Binding a surface where charged and oily side chains lie close together poses a chemical problem: burying the oily ones is favorable, but stripping water from a charge is costly unless a partner compensates. Here that surface belongs to a SPOR domain-containing protein from Cellvibrionaceae, and the binder is an antibody Fv. All structures and binding effects are computed estimates, untested by experiment.

Target: MQATIVYGFDSAQVASRFLNRVRASDFRGVKASFRQGGTQVRIVYPLAELDGYDSTCADLDELASALDGIEISHQ

Starting antibody: VH: EVQLVESGGGLVQPGGSLRLSCAASGYTVDTRSTNWVRQAPGKGLEWVGRINLTLGSEQYSGKFKGRFTISADTSKNTAYLQMNSLRAEDTAVYYCARPQRLNRFQKLVWGQGTLVTVSS VL: DIQMTQSPSSLSASVGDRVTITCRSSQSLASGENDAQLEWYQQKPGKAPKLLIYKIHILASGVPSRFSGSGSGTDFTLTISSLQPEDFATYYCFQLLFHPYTFGQGTKVEIK

Predicted complex (target, then binder):
Amino acid sequence: MQATIVYGFDSAQVASRFLNRVRASDFRGVKASFRQGGTQVRIVYPLAELDGYDSTCADLDELASALDGIEISHQ
Amino acid sequence: EVQLVESGGGLVQPGGSLRLSCAASGYTVDTRSTNWVRQAPGKGLEWVGRINLTLGSEQYSGKFKGRFTISADTSKNTAYLQMNSLRAEDTAVYYCARPQRLNRFQKLVWGQGTLVTVSS
Amino acid sequence: DIQMTQSPSSLSASVGDRVTITCRSSQSLASGENDAQLEWYQQKPGKAPKLLIYKIHILASGVPSRFSGSGSGTDFTLTISSLQPEDFATYYCFQLLFHPYTFGQGTKVEIK
């Protein structure tokens, strides 16, 4: 199954830095695209069934948080 | 354990200057932004601004831009709020706060605040 | 700047009462297909604020289920379904979609 997170950033430049960090990281099966004039990044990633813990989400949240990103949506 | 401790508050005359400190422990100031929020006695909360060393950026509420400057010193693991040209209406408790991420949840971790009193 | 206006400014209620606090923004907080960036904080005297709800309706970790949030566009609501003695506090809404980020002026809840 897949999960989708959208992160929002203060500018398109910051969103681009986030995307570059995601691409430089060892995420498996992650797809990323820009939204809303380039200030938002949509991440689609595979979600394995776990004890309710989503380690991919936790790692993405850490990257976004370092850049003052906020979670716009998570499905 | 993550902690933030504000210091440097006190009594200052109108027109004076004061530098507040936000000492961090349990993390390094260059991995999370530091926000400043103030609260005048009996009044509500007001966001002042933030610094993000990872981004190399500072942002301020327009109300404070030009008088207040946020900085940080990684060697001391401390963020600062430099306040200049202080006015009576700047009397407030000043909090520092930083993001903390848990899976699918984000919150600010707040210090206990430091009181600044601007009075003759 | 976006004005966040809370109503009422204060209220008194008894333990067990349903309490409703509203927050109105001076312009829409809608962000295309995504949830509005609207939070609710609780602050007790002498303490730093505590996050209760984020993204309008999502409870922060450890927050009792008697708290709930709702709303859209410009009108948002915090509800306490059965007021408890420990809920005596001042409550703030906070928008973080547009700079500068702004708080509501607060709603003081007193337990009668």

Numbering is sequential along each chain. Each candidate is compared with the parent sequence, the best design so far.

## Candidate 1

Problem: Which way does heavy-chain Arg50→Lys + Thr54→Tyr shift affinity?

Solution: Neither way; predicted affinity is about level, so the parent stays. In CDR-H2, Lys50 preserves the salt bridges to target Asp10 and Asp68 but loses packing on Asp68. Tyr54 trades a backbone hydrogen bond with target Arg17 for contacts with Arg21 and Leu67. Gains and losses may cancel.

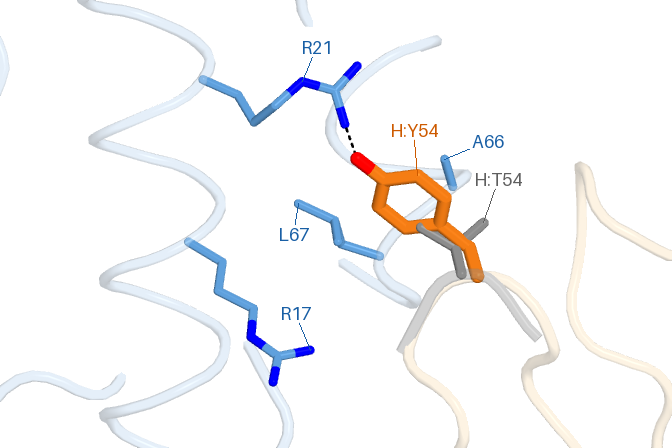
Heavy-chain Thr54→Tyr, old side chain gray and new orange, with target Arg17, Arg21, Ala66 and Leu67 in blue. Here and below, any dashes link polar atoms that lie close in one sampled model; the text follows the consensus of the predictions, so the two can differ.

## Candidate 2

Problem: Imagine the parent with heavy-chain Thr54→Leu + Arg101→Leu. How would affinity compare?

Solution: Predicted affinity is higher, and both mutations carry forward. Leu54 adds nonpolar packing on the target's helical Ala66 and Leu67. In CDR-H3, Leu101 gives up the salt bridge to target Asp61 but packs against Asp61, Glu62 and Ser65. Heavy-chain Arg104 now pairs with target Asp61 and Glu71, plausibly compensating for the lost charge.

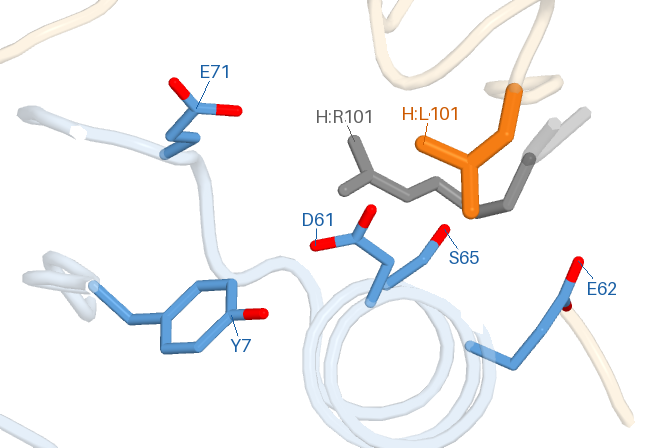
Heavy-chain Arg101→Leu with target Asp61, Glu62, Ser65 and Glu71.

## Candidate 3

Problem: Does heavy-chain Gly56→Glu + light-chain Ser31→Val improve recognition?

Solution: No; modeled recognition is essentially unaffected, and neither is kept. Glu56, like the glycine, finds no lasting partner. Val31 in CDR-L1 packs on target Ile72 where serine only grazed Gln40, apparently too little to matter.

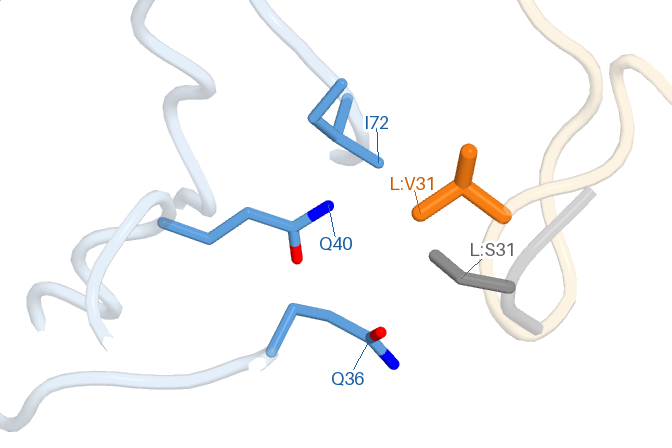
Light-chain Ser31→Val with target Gln36, Gln40 and Ile72.

## Candidate 4

Problem: What verdict would you give heavy-chain Leu54→Ser + light-chain Asp35→Asn?

Solution: Unfavorable; predicted binding falls, and the parent stands. Asn35 retains packing on target Ile72 and adds a hydrogen bond to its backbone. Small, polar Ser54, however, only brushes target Ala66 and Leu67, which leucine covered, and that seems the likelier cost.

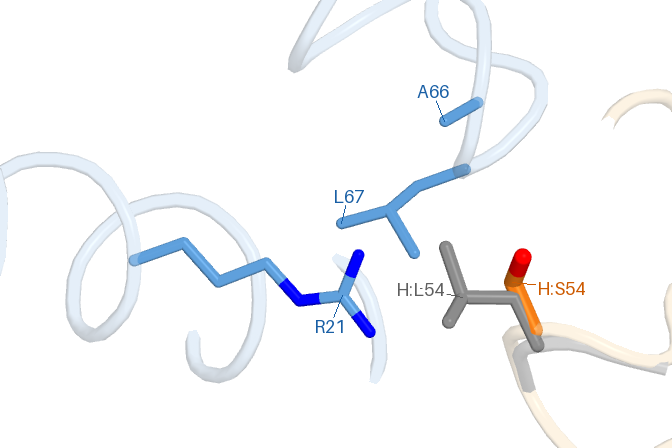
Heavy-chain Leu54→Ser with target Arg21, Ala66 and Leu67.

## Candidate 5

Problem: Is heavy-chain Arg32→Lys + light-chain Lys55→Phe an upgrade?

Solution: No, it is a large predicted downgrade and is dropped. No reliable bound arrangement emerges, so new contacts are unknown. In the parent, Arg32 of CDR-H1 engages target Glu62 and Ser65, while Lys55 of CDR-L2 pairs with target Glu71. Phenylalanine cannot form that salt bridge, and lysine may imitate arginine poorly.

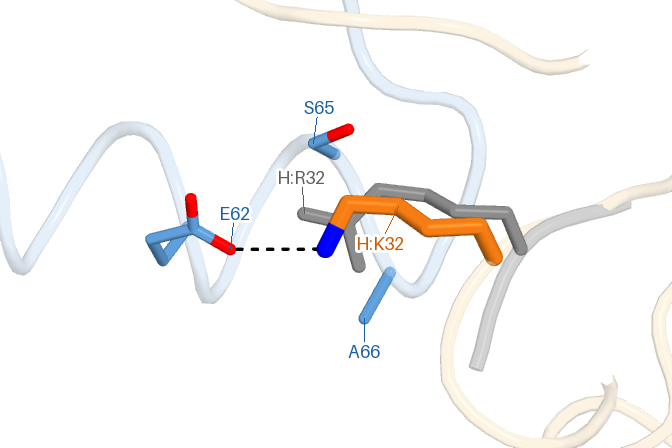
Heavy-chain Arg32→Lys with target Glu62, Ser65 and Ala66.

## Candidate 6

Problem: In which direction does heavy-chain Arg104→Asn + light-chain Leu96→Trp move affinity?

Solution: Sharply downward in the prediction, so the parent stays. How this candidate would dock is uncertain. Arg104 packs on target Cys57 and His74 and bridges Asp61 and Glu71, a job for which asparagine lacks length and charge. Tryptophan might also crowd CDR-L3, where Leu96 just skims target Ile70.

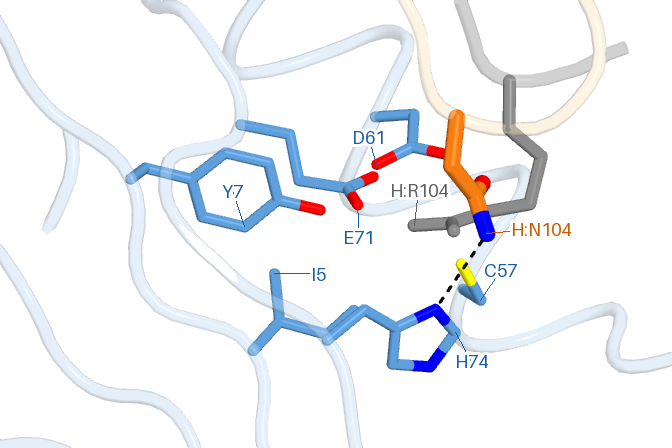
Heavy-chain Arg104→Asn with target Cys57, Asp61, Glu71 and His74.

## Candidate 7

Problem: How would a version carrying heavy-chain Arg32→Leu + Arg104→Trp compare?

Solution: Its expected affinity is lower, and it is set aside. Leu32 still packs on target Ser65 but cannot pair with Glu62, and Trp104 holds no stable contact. Hydrophobic bulk seems a poor substitute for positive charge facing these acids.

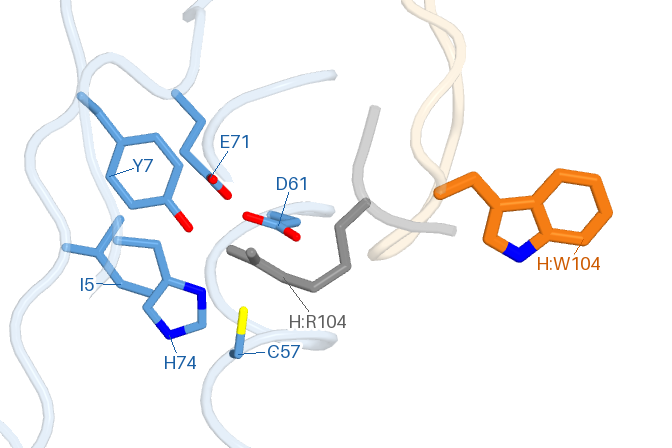
Heavy-chain Arg104→Trp with target Cys57, Asp61, Glu71 and His74.

## Candidate 8

Problem: Does heavy-chain Gln106→Asn + light-chain Gln37→Tyr confer better recognition?

Solution: Yes, predicted recognition improves, and both enter the parent sequence. The shorter Asn106 in CDR-H3 keeps the hydrogen bond to target Ser65 and adds one to the Gly69 backbone. Tyr37 in CDR-L1 loses a hydrogen bond to the target's Glu71 backbone but packs on Ile72 as well as Ile70, an oily strand surface suited to an aromatic ring. Either mutation could account for the gain.

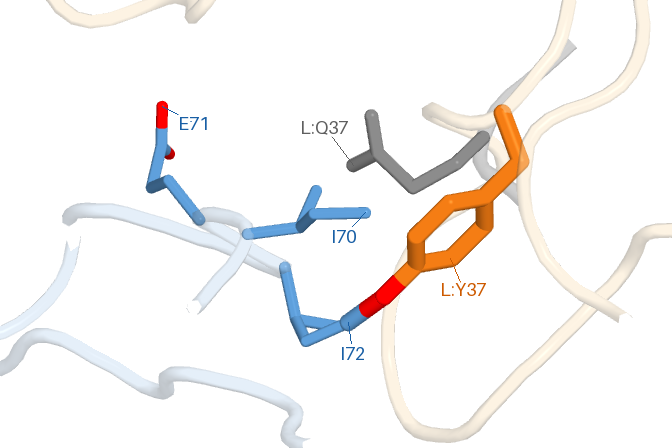
Light-chain Gln37→Tyr with target Ile70, Glu71 and Ile72.

## Candidate 9

Problem: What is your verdict on heavy-chain Asn106→Ala + light-chain Tyr37→Lys?

Solution: Strongly unfavorable; computed binding drops steeply, and neither is retained. Ala106 has no side-chain amide to bond with target Ser65 and Gly69. Lys37 lies against target Ile70 and Glu71 without forming a salt bridge, and leaves Ile72. Lost hydrogen bonds and lost aromatic packing may both contribute.

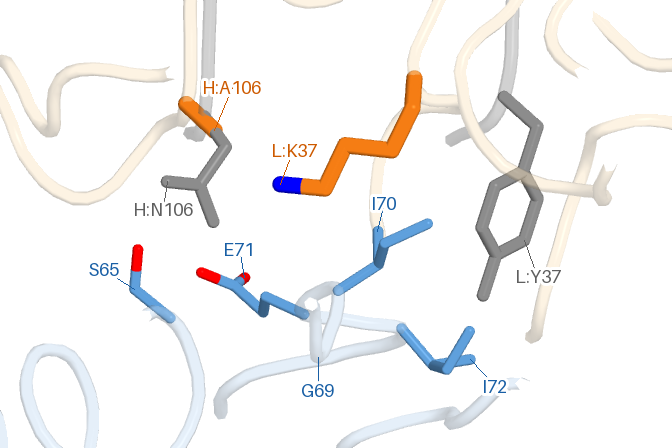
Light-chain Tyr37→Lys + heavy-chain Asn106→Ala with target Ser65, Gly69, Ile70 and Ile72.

## Candidate 10

Problem: Is heavy-chain Leu101→Ile + Asn106→Tyr a step up?

Solution: No, it is a long step down in predicted binding, so the parent holds. Ile101, branched nearer the backbone, keeps target Ser65 but loses Asp61 and Glu62. Tyr106 forfeits asparagine's hydrogen bonds, and heavy-chain Arg104 loses its salt bridge to target Asp61. CDR-H3 appears sensitive to side-chain shape.

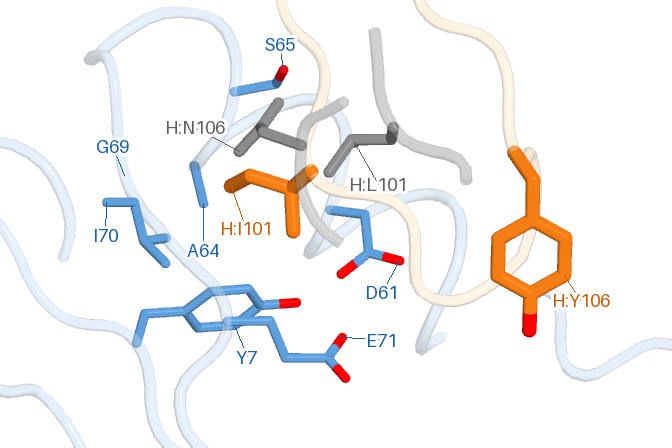
Heavy-chain Leu101→Ile + Asn106→Tyr with target Asp61, Ser65 and Gly69, the old binder overlaid on the new pose.

## Candidate 11

Problem: Which way does heavy-chain Leu54→Ile + Leu55→Lys push affinity?

Solution: Far downward by prediction, and both are discarded. The complex cannot be modeled with confidence, so any explanation is tentative. The parent's leucines cover target Val14, Arg17, Arg21, Ala66 and Leu67. Lys55 would bring positive charge to an oily patch beside arginines, and Ile54 may fit differently.

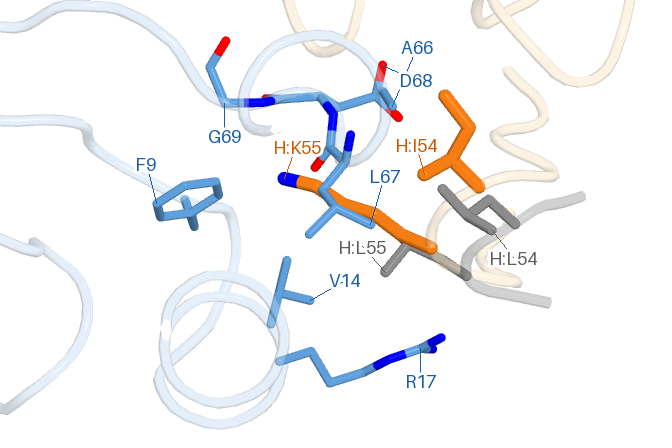
Heavy-chain Leu54→Ile + Leu55→Lys with target Val14, Arg17, Ala66 and Leu67, the variant overlaid on the parent's pose.

## Candidate 12

Problem: Suppose the parent gains heavy-chain Leu55→Ala + Gly56→Glu. How would affinity compare?

Solution: Modeled affinity is higher, and this becomes the parent sequence. Ala55 retains packing on target Val14 and the backbone hydrogen bond to Arg17, while its packing on Arg17 and Leu67 goes. Glu56 now packs on Arg17 and forms a salt bridge with it. The same glutamate had no partner in candidate 3, so the smaller neighbor may give it access.

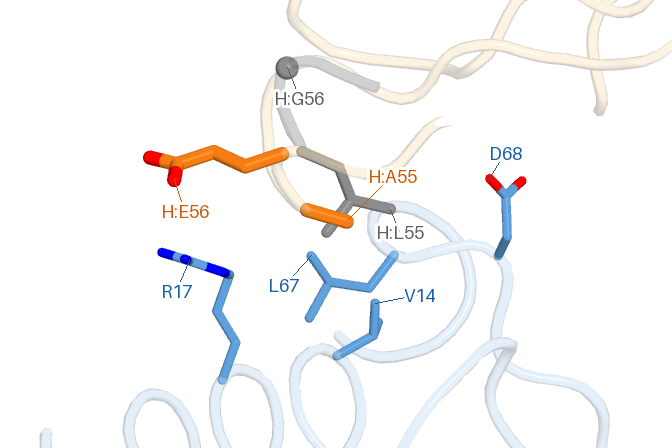
Heavy-chain Leu55→Ala + Gly56→Glu with target Val14, Arg17 and Leu67.

## Candidate 13

Problem: Does heavy-chain Thr31→Phe + light-chain Ser31→Val enhance recognition?

Solution: No, predicted recognition worsens greatly, and the parent stays. Val31 again packs on target Ile72. Phe31 in CDR-H1 finds no stable contact where threonine grazed target Ala66. Heavy-chain Arg32 loses target Glu62, and heavy-chain Leu101 loses Asp61 and Glu62. Since the valine was tolerated in candidate 3, disruption by the phenylalanine is plausible, though unproven.

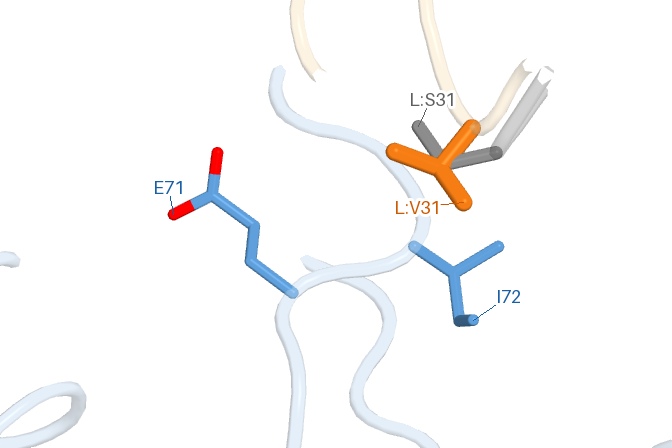
Light-chain Ser31→Val with target Glu71 and Ile72, the old binder overlaid on the new pose.

## Candidate 14

Problem: How would you judge heavy-chain Arg32→Gln + Leu54→Ile?

Solution: Unfavorable; expected binding declines, and neither is adopted. Uncharged Gln32 loses the salt bridge to target Glu62 and only grazes Ser65. Ile54 keeps target Ala66 and Leu67 but no longer reaches Arg21. Either loss could explain the decline.

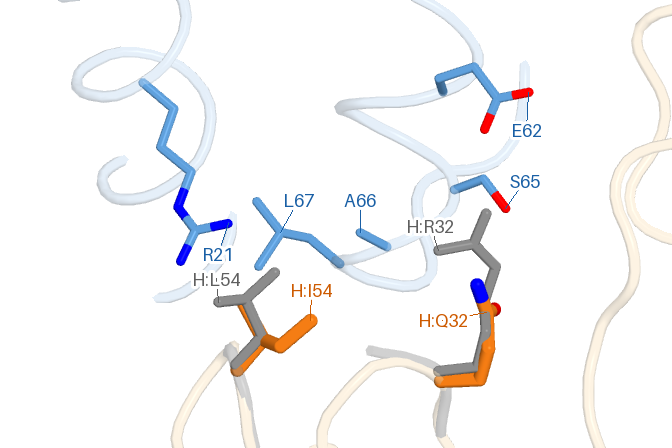
Heavy-chain Arg32→Gln + Leu54→Ile with target Arg21, Glu62, Ala66 and Leu67.

## Candidate 15

Problem: Is heavy-chain Arg50→Tyr + Leu101→Met an upgrade?

Solution: No, it is a major predicted downgrade, leaving the parent in place. Tyr50 hydrogen-bonds to target Asp10 and packs on Asp68 but cannot offset their charges. Met101 keeps target Asp61 and Ser65 while losing Glu62. Lysine's acceptability at position 50 in candidate 1 suggests that the missing charge matters.

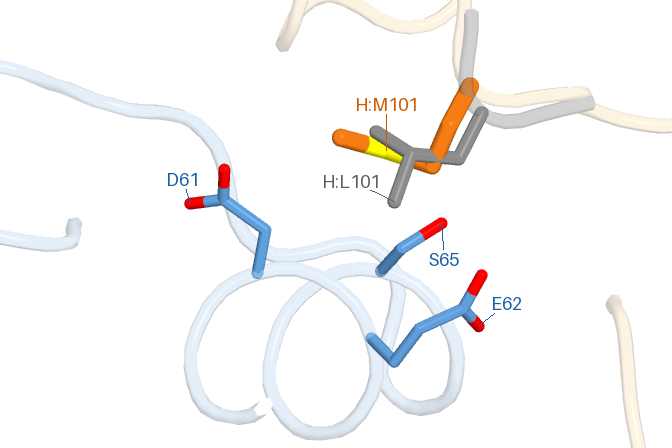
Heavy-chain Leu101→Met with target Asp61, Glu62 and Ser65.

## What the target wants

Candidate 12 is the best overall, with a confidently modeled interface and far better predicted binding than the start. It carries heavy-chain Thr54→Leu + Leu55→Ala + Gly56→Glu + Arg101→Leu + Gln106→Asn and light-chain Gln37→Tyr.

Final antibody: VH: EVQLVESGGGLVQPGGSLRLSCAASGYTVDTRSTNWVRQAPGKGLEWVGRINLLAESEQYSGKFKGRFTISADTSKNTAYLQMNSLRAEDTAVYYCARPQLLNRFNKLVWGQGTLVTVSS VL: DIQMTQSPSSLSASVGDRVTITCRSSQSLASGENDAYLEWYQQKPGKAPKLLIYKIHILASGVPSRFSGSGSGTDFTLTISSLQPEDFATYYCFQLLFHPYTFGQGTKVEIK

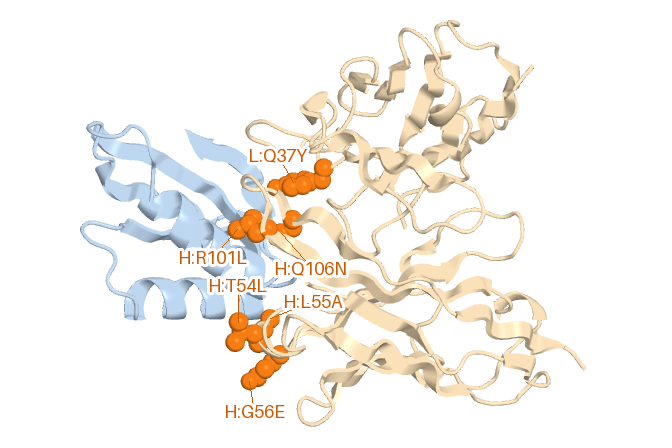
The final complex, target pale blue and binder pale orange, with side chains that differ from the start as orange spheres.

Because mutations came in pairs, individual preferences are inferences. The predictions favor positive charges facing the target's acids: heavy-chain Arg32 at Glu62, heavy-chain Arg50 at Asp10 and Asp68, heavy-chain Arg104 at Asp61 and Glu71, and light-chain Lys55 at Glu71. Target Arg17 suits the opposite charge, heavy-chain Glu56, with a small residue at 55.

For packing, they favor leucine at heavy-chain 54 and 101, against the target helix spanning Asp61 to Leu67, and light-chain Tyr37 across target Ile70 and Ile72. A short amide at heavy-chain 106 links target Ser65 and Gly69.

They argue against neutralizing the binder's positive anchors, replacing those leucines with isoleucine, putting lysine at heavy-chain 55 or light-chain 37, and adding aromatic bulk at heavy-chain 31, 104 or 106.